Student: The target is the His-Xaa-Ser system protein HxsD from Bacteroidales, or possibly one domain of it: MTDFRKIAENFIRFSVDTQIYNDTVISKVLYWLTDSYLISRNTSTDTIQSIELKKKEGIFIQEEIDQLERKLNQDFIDYKVRDIVGQETHNIRDILYVKAFANNDEFEDYMLTGE

The starting design is an 81-residue minibinder: SFEEELDRRIERIAFEELVEDFVEHLLDHPENRERRIRNAIRATREILEEIKSGNAPGMSPKERERIERVLERLLRKLERQ

Predicted complex (target, then binder):
Amino acid sequence: MTDFRKIAENFIRFSVDTQIYNDTVISKVLYWLTDSYLISRNTSTDTIQSIELKKKEGIFIQEEIDQLERKLNQDFIDYKVRDIVGQETHNIRDILYVKAFANNDEFEDYMLTGE
Amino acid sequence: SFEEELDRRIERIAFEELVEDFVEHLLDHPENRERRIRNAIRATREILEEIKSGNAPGMSPKERERIERVLERLLRKLERQ
Repeated sequence: MTDFRKIAENFIRFSVDTQIYNDTVISKVLYWLTDSYLISRNTSTDTIQSIELKKKEGIFIQEEIDQLERKLNQDFIDYKVRDIVGQETHNIRDILYVKAFANNDEFEDYMLTGE
Repeated sequence: SFEEELDRRIERIAFEELVEDFVEHLLDHPENRERRIRNAIRATREILEEIKSGNAPGMSPKERERIERVLERLLRKLERQ
């Protein structure tokens, strides 16, 4: 997340590199903000998405802006990490659950190869 | 470094999902618990053998090493049950 700044009394803008943060990650980070903000997502370039947050009521005070910036930076990293873990572990996790919770002791080991 | 911190967070969450949450779910159901633990041990060993033998398509070397470490910890935890 870059170029985070207030552009009006009730308006913040920042940029997201879409080569680092895919649409799923961006959507998950922004989902929790929809209660408090009106959100606009715009493609700035092929690799940059511009995001605008409009406060539904009142104006931004500086402490609120600073807290929001820290939270967004943390959330983008956290959801990126969870996305990586999900991609790396999903198939293994499914195999473990299917085999462990089977109603019998016999499962063939034919699921790991990704076919 | 940032990359080392990111890798550490990835491994922590993988451990939570594949070891802690999984073992909790195995133990939370008393019916057939011993069978589930045996099946989990077998499945874990089989997956580890596949990965160590090079049958890990789509895994980078770093990803493979991480998953091996996490599954070895799972196996040790299961064997103590």

Where do they meet?

Tutor: Along a mostly helical stretch of the target. Binder helix 1 runs from the target's Val81, Ile84 and Val85 to its Leu96, Tyr97 and Phe101. Helix 2 lies around the target's Lys99 and Ala100, and helix 3 reaches its Glu88 and Leu96. All the complexes here are computed, so both the structures and the binding outcomes are predictions rather than measurements.

Student: The first trial makes two swaps in binder helix 1, R9W and F22W. What happens?

Tutor: The predicted effect is negative. Binder Arg9 rests against the target's Val81, and tryptophan extends that contact to Ile77 and Asp78. Binder Phe22 covers the target's Leu96, Tyr97 and Ala100, but Trp22 gives up Tyr97, which also loses its hydrogen bond with binder His25. The larger ring may fit poorly, though either swap could be responsible. Neither is kept.

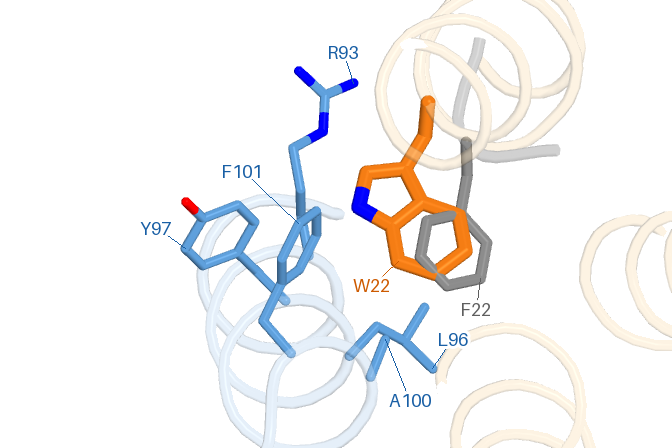
F22W beside the target's Leu96, Tyr97 and Ala100, with the old side chain gray, the new one orange and target residues blue. Only one of the repeated predictions is pictured each time, with dashes for its possible hydrogen bonds; the text follows the consensus of the predictions, so the two can differ.

Student: What about R9L with I10V, in the same helix?

Tutor: That is a predicted gain, and it becomes the best design so far. Binder Leu9 still meets the target's Val81, and binder Val10 still meets its Val81, Ile84 and Val85. The target's Ile20 now touches binder Phe2, and its Ile84 touches binder Leu6. Compact, nonpolar side chains may let the helix settle onto this greasy patch, but the credit belongs to the pair.

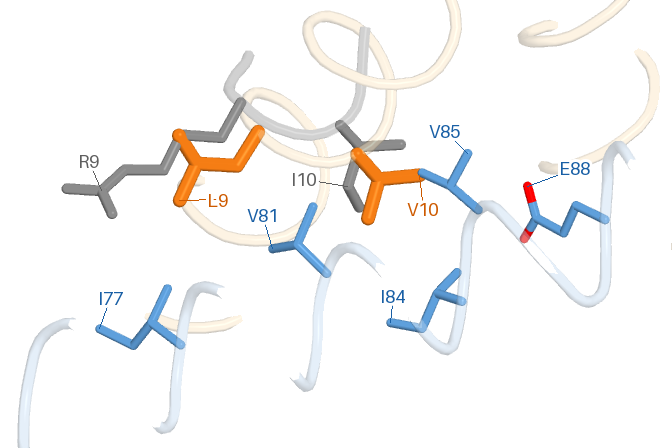
R9L and I10V near the target's Val81, Ile84 and Val85.

Student: How do F2Y and D21F fare, also in helix 1?

Tutor: They bring a large predicted loss. Binder Tyr2 only grazes the target's Ile20, where phenylalanine makes fuller contact. Binder Asp21 hardly reaches the target's Tyr97, whereas Phe21 spreads over Arg93, Leu96, Tyr97 and Phe101. The binder shifts, however, and its Phe22 leaves the target's Tyr97 and Ala100. The new ring may be displacing a useful neighbor, and both swaps are dropped.

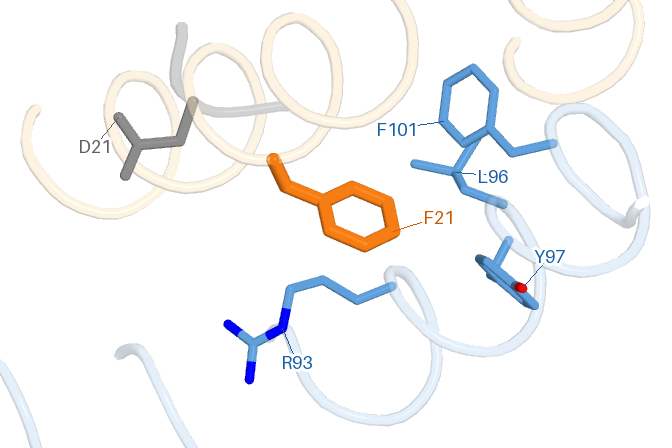
D21F with the target's Arg93, Leu96, Tyr97 and Phe101.

Student: And R35F in helix 2 with R66A in helix 3?

Tutor: By the model, that design is far less likely to bind. Beforehand, binder Arg35 hydrogen-bonds to the backbone of the target's Asn103, and binder Arg66 forms a salt bridge, a pairing of opposite charges, with the target's Glu88. Neither replacement side chain can make those bonds. The variant cannot be placed reliably on the target, so its contacts are unknown.

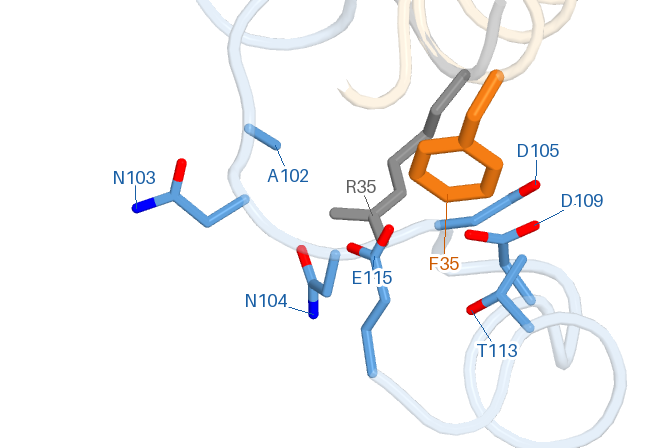
R35F laid onto the earlier design's pose, near the target's Asn103, Asn104 and Asp105.

Student: What does R35I do alone?

Tutor: It is predicted to be harmless, with no real gain, and is not kept. Binder Arg35's hydrogen bond goes, as does its contact with the target's Asn104, and isoleucine merely brushes Asp105. That bond therefore looks dispensable, which points to either the phenylalanine or the removal of binder Arg66 in the previous trial.

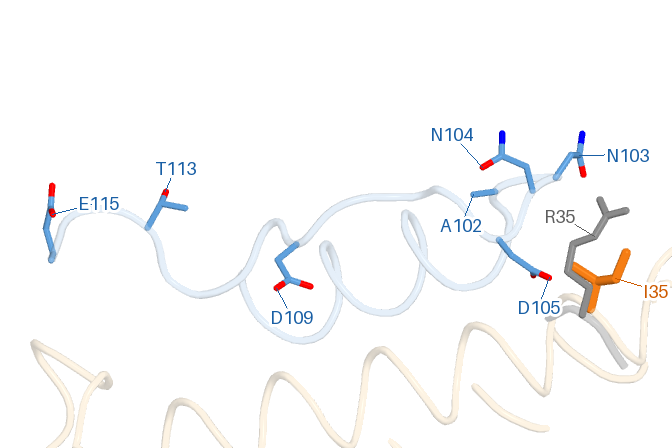
R35I beside the target's Asn103, Asn104 and Asp105.

Student: What comes of A14M in helix 1?

Tutor: The predicted effect is positive, making this the best design so far. Binder Ala14 scarcely reaches the target's Val85 and Thr89, while methionine lies against both and against Glu88. Meanwhile, the target's Ile92 trades contact with binder Leu18 for binder Ile67. A long, flexible, nonpolar side chain probably fills space that alanine leaves empty.

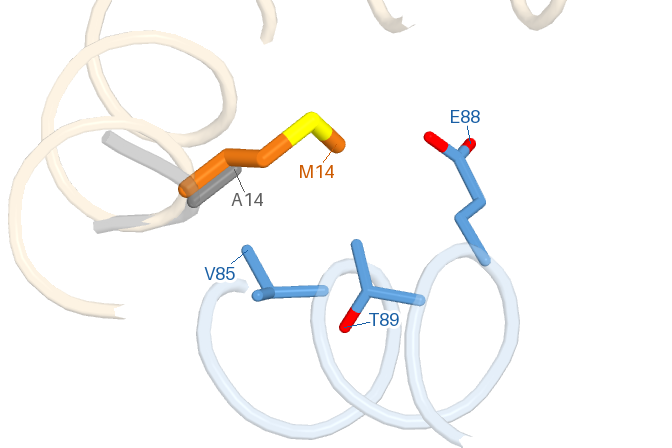
A14M with the target's Val85, Glu88 and Thr89.

Student: Suppose R35I is now combined with R66L?

Tutor: The design ranks far worse. Binder Arg35 is only loosely engaged by now, and Ile35 touches the target's Asn104. Binder Leu66 loses the salt bridge to the target's Glu88 and finds no lasting partner, while binder Phe2 and Leu6 also lose contacts. Since R35I alone is neutral in the earlier design, R66L is the likelier cause.

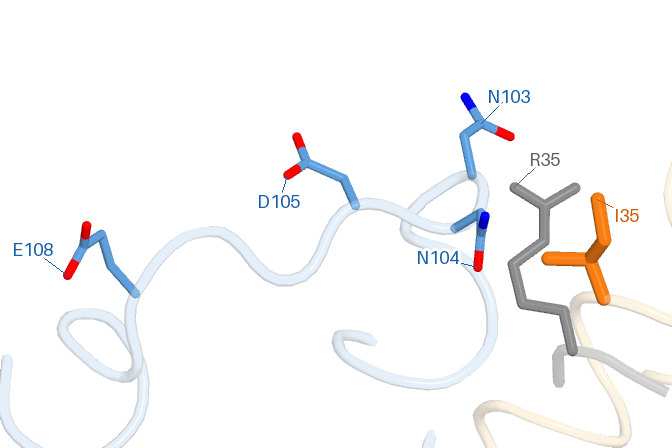
R35I near the target's Asn103, Asn104, Asp105 and Glu108.

Student: How about the charge reversal R42E in helix 2?

Tutor: It ranks about the same and is left behind. Neither arginine nor glutamate at binder position 42 stays in contact with the target, which probably explains why the charge matters so little.

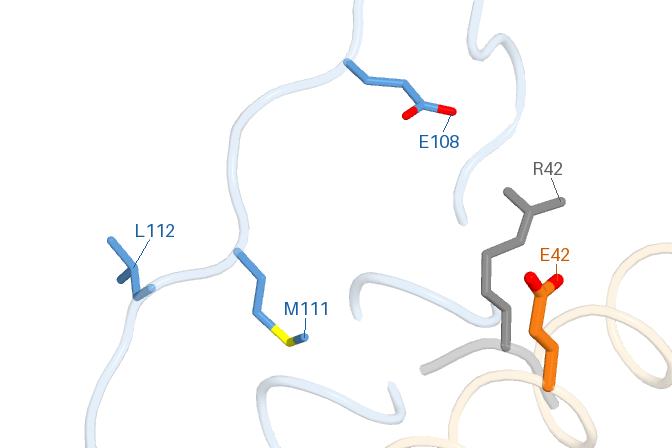
R42E with the target's Glu108, Met111 and Leu112.

Student: And N39Q, in that same helix?

Tutor: The predicted loss is large. Binder Asn39 sits against the target's Ala100, and glutamine, one carbon longer, reaches Phe101 as well. The binder moves, gaining a salt bridge from its Asp21 to the target's Arg93, but its Phe2, Leu6 and Phe22 part from the target's Ile20, Ile84 and Ala100, respectively. There seems to be little room for extra length here.

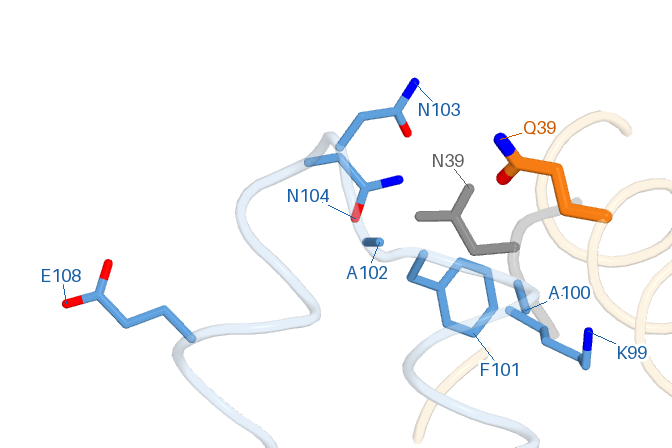
N39Q beside the target's Lys99, Ala100 and Phe101.

Student: What if the swap is N39D, together with R36K?

Tutor: The pair is predicted to be harmful. Binder Asp39 keeps the contact with the target's Ala100, but binder Lys36 touches only Phe101, where arginine also covers Ala100. Binder Phe22 slides from the target's Tyr97 and Ala100 to Phe101, and new salt bridges to the target's Arg93 do not compensate. Weaker coverage of Ala100, or a negative charge beside it, could be the reason.

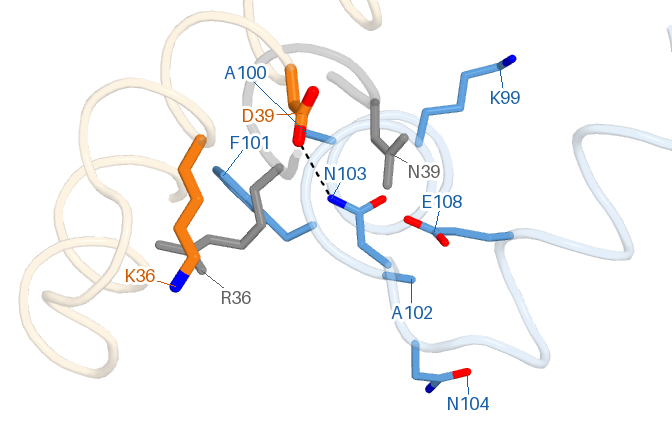
R36K and N39D around the target's Ala100 and Phe101.

Student: What happens with R66V and L74V in helix 3?

Tutor: The predicted effect is strongly negative. Valine cannot reproduce binder Arg66's salt bridge with the target's Glu88, and it has less reach than binder Leu74, which leans on the target's Leu96. No dependable arrangement of the complex emerges, so these explanations rest on the old contacts alone.

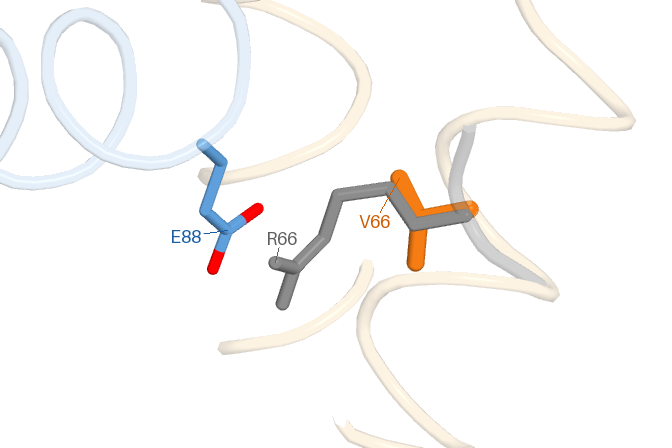
R66V laid onto the earlier design's pose, beside the target's Glu88.

Student: How does A43V in helix 2 compare?

Tutor: It is predicted to be neutral, so alanine stays. Binder Ala43 touches the target's Lys99, and valine adds Leu96, but binder Glu46 loses its salt bridge with that lysine. The two changes may roughly cancel.

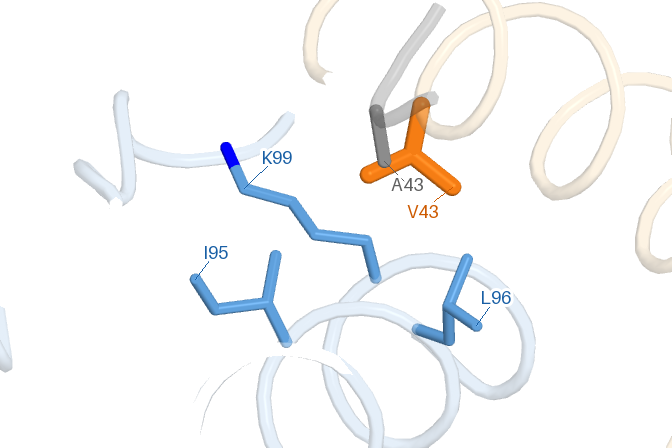
A43V with the target's Ile95, Leu96 and Lys99.

Student: What about L26R in helix 1 with R66E?

Tutor: That variant is far less likely to bind, by the model. Binder Leu26 rests on the target's Phe101, so arginine brings a charge to a nonpolar contact. Binder Glu66 would face the target's Glu88 with the same charge, turning attraction into repulsion. Either could hurt, but the binder's placement is too uncertain to show new contacts.

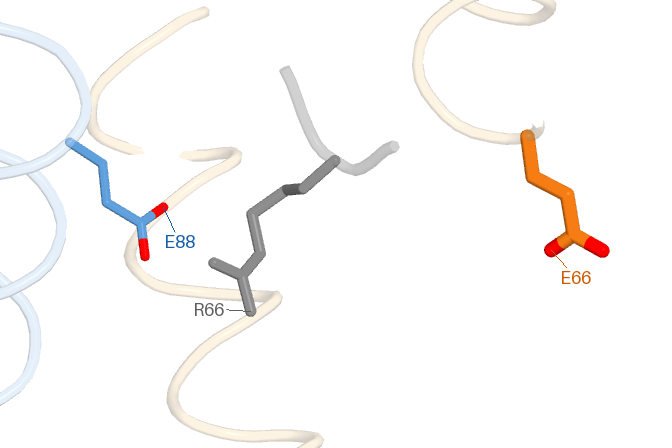
R66E laid onto the earlier design's pose, near the target's Glu88.

Student: And I13D in helix 1 with I67M in helix 3?

Tutor: Together they are predicted to be helpful, giving a new best design so far. Binder Asp13 keeps isoleucine's contact with the target's Val81 but drops Val85. Binder Met67 keeps the target's Ile92 and adds Thr89. Although binder Met14 leaves the target's Glu88, binder Glu17 gains a hydrogen bond to its Thr89 and a salt bridge with its Arg93. Those polar links may explain the gain, though neither swap is tested alone.

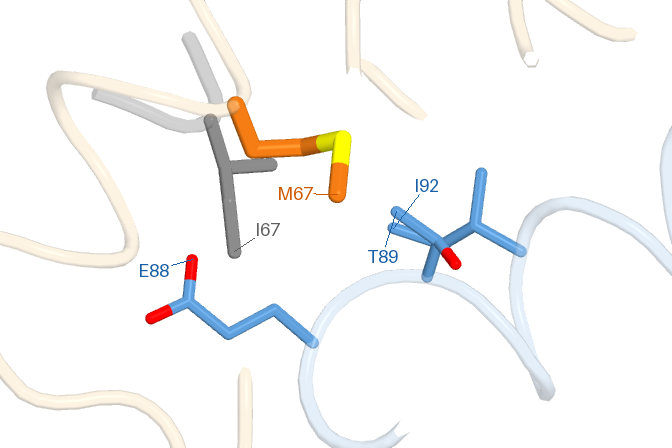
I67M beside the target's Glu88, Thr89 and Ile92.

Student: What does E50Q do in helix 2?

Tutor: The prediction is essentially unchanged, and the swap is not kept. Binder Glu50 skims the target's Leu112, and glutamine skims both Tyr110 and Leu112. Such glancing contacts probably contribute little, with or without a charge.

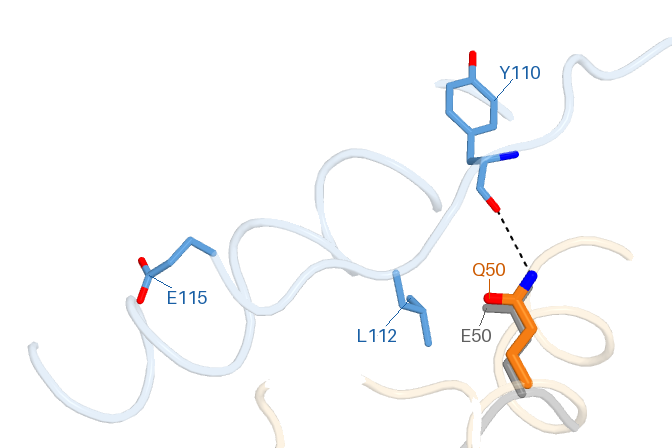
E50Q near the target's Tyr110, Leu112 and Glu115.

Student: How do L9I and E17Q in helix 1 turn out?

Tutor: They give a predicted loss. Binder Ile9 meets the target's Val81, as leucine does. Binder Gln17 retains the hydrogen bond to the target's Thr89 and still lies against Arg93, but being uncharged, it loses the salt bridge. That is the most visible explanation, although isoleucine's branching near the backbone also suits a helix less well.

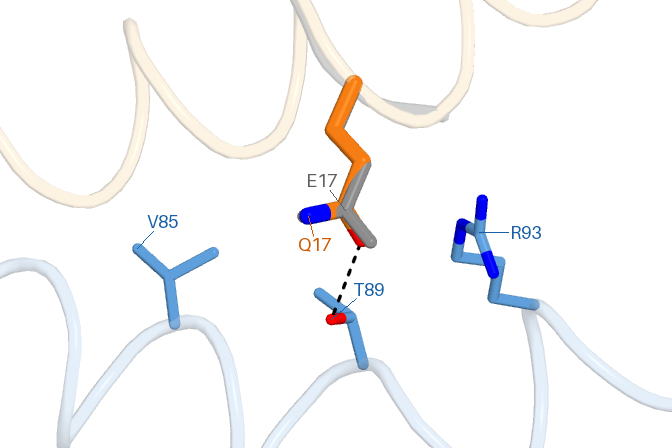
E17Q with the target's Val85, Thr89 and Arg93.

Student: And L27R in helix 1 with E63A in helix 3?

Tutor: The pair ranks about level with the best design so far and is not adopted. Binder position 27 has no stable contact with the target either way. Binder Ala63 still touches the target's Glu88 and removes the like charge that glutamate puts beside it. That might be expected to help, and the contacts do not explain why it doesn't.

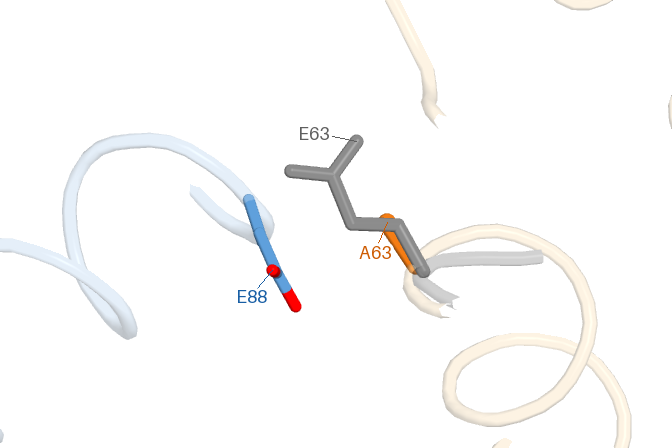
E63A beside the target's Glu88.

Student: Which design is best overall?

Tutor: The one carrying R9L, I10V, I13D, A14M and I67M. It ranks far better than the start, and its interface is predicted with confidence. Its sequence is: SFEEELDRLVERDMFEELVEDFVEHLLDHPENRERRIRNAIRATREILEEIKSGNAPGMSPKERERMERVLERLLRKLERQ

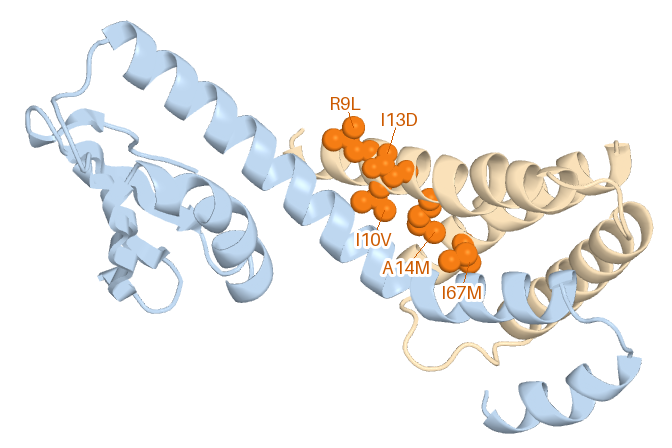
The whole final complex, with the target pale blue, the binder pale orange and the side chains that differ from the start as orange spheres.

Student: So what does this target want from a binder?

Tutor: The predictions favor a long nonpolar face with well-placed charges beside it. Binder Leu6, Leu9, Val10 and Met14 supply aliphatic cover for the target's Val81, Ile84 and Val85, with methionine at 14 the only gain traced to a single swap. Binder Ile47 and Met67 meet the target's Ile92, while binder Phe22, Leu26 and Leu74 cover the patch from its Leu96 to Phe101. Binder His25 adds a hydrogen bond to the target's Tyr97.

Among charges, they favor binder Arg66 opposite the target's Glu88, and probably binder Glu17 opposite its Arg93. Every trial replacing Arg66 gives a large predicted loss, though each includes another swap. Binder position 39 appears to suit a short, neutral side chain such as asparagine, while positions 35, 42, 43 and 50 tolerate the single swaps tried.

The predictions argue against removing either of those two salt bridges or lengthening binder Asn39 and, less certainly, against bulkier side chains at binder positions 21 and 22. Added contacts are no assurance of a predicted gain, especially when binder Phe22 loses its seat on the target's Tyr97 or Ala100.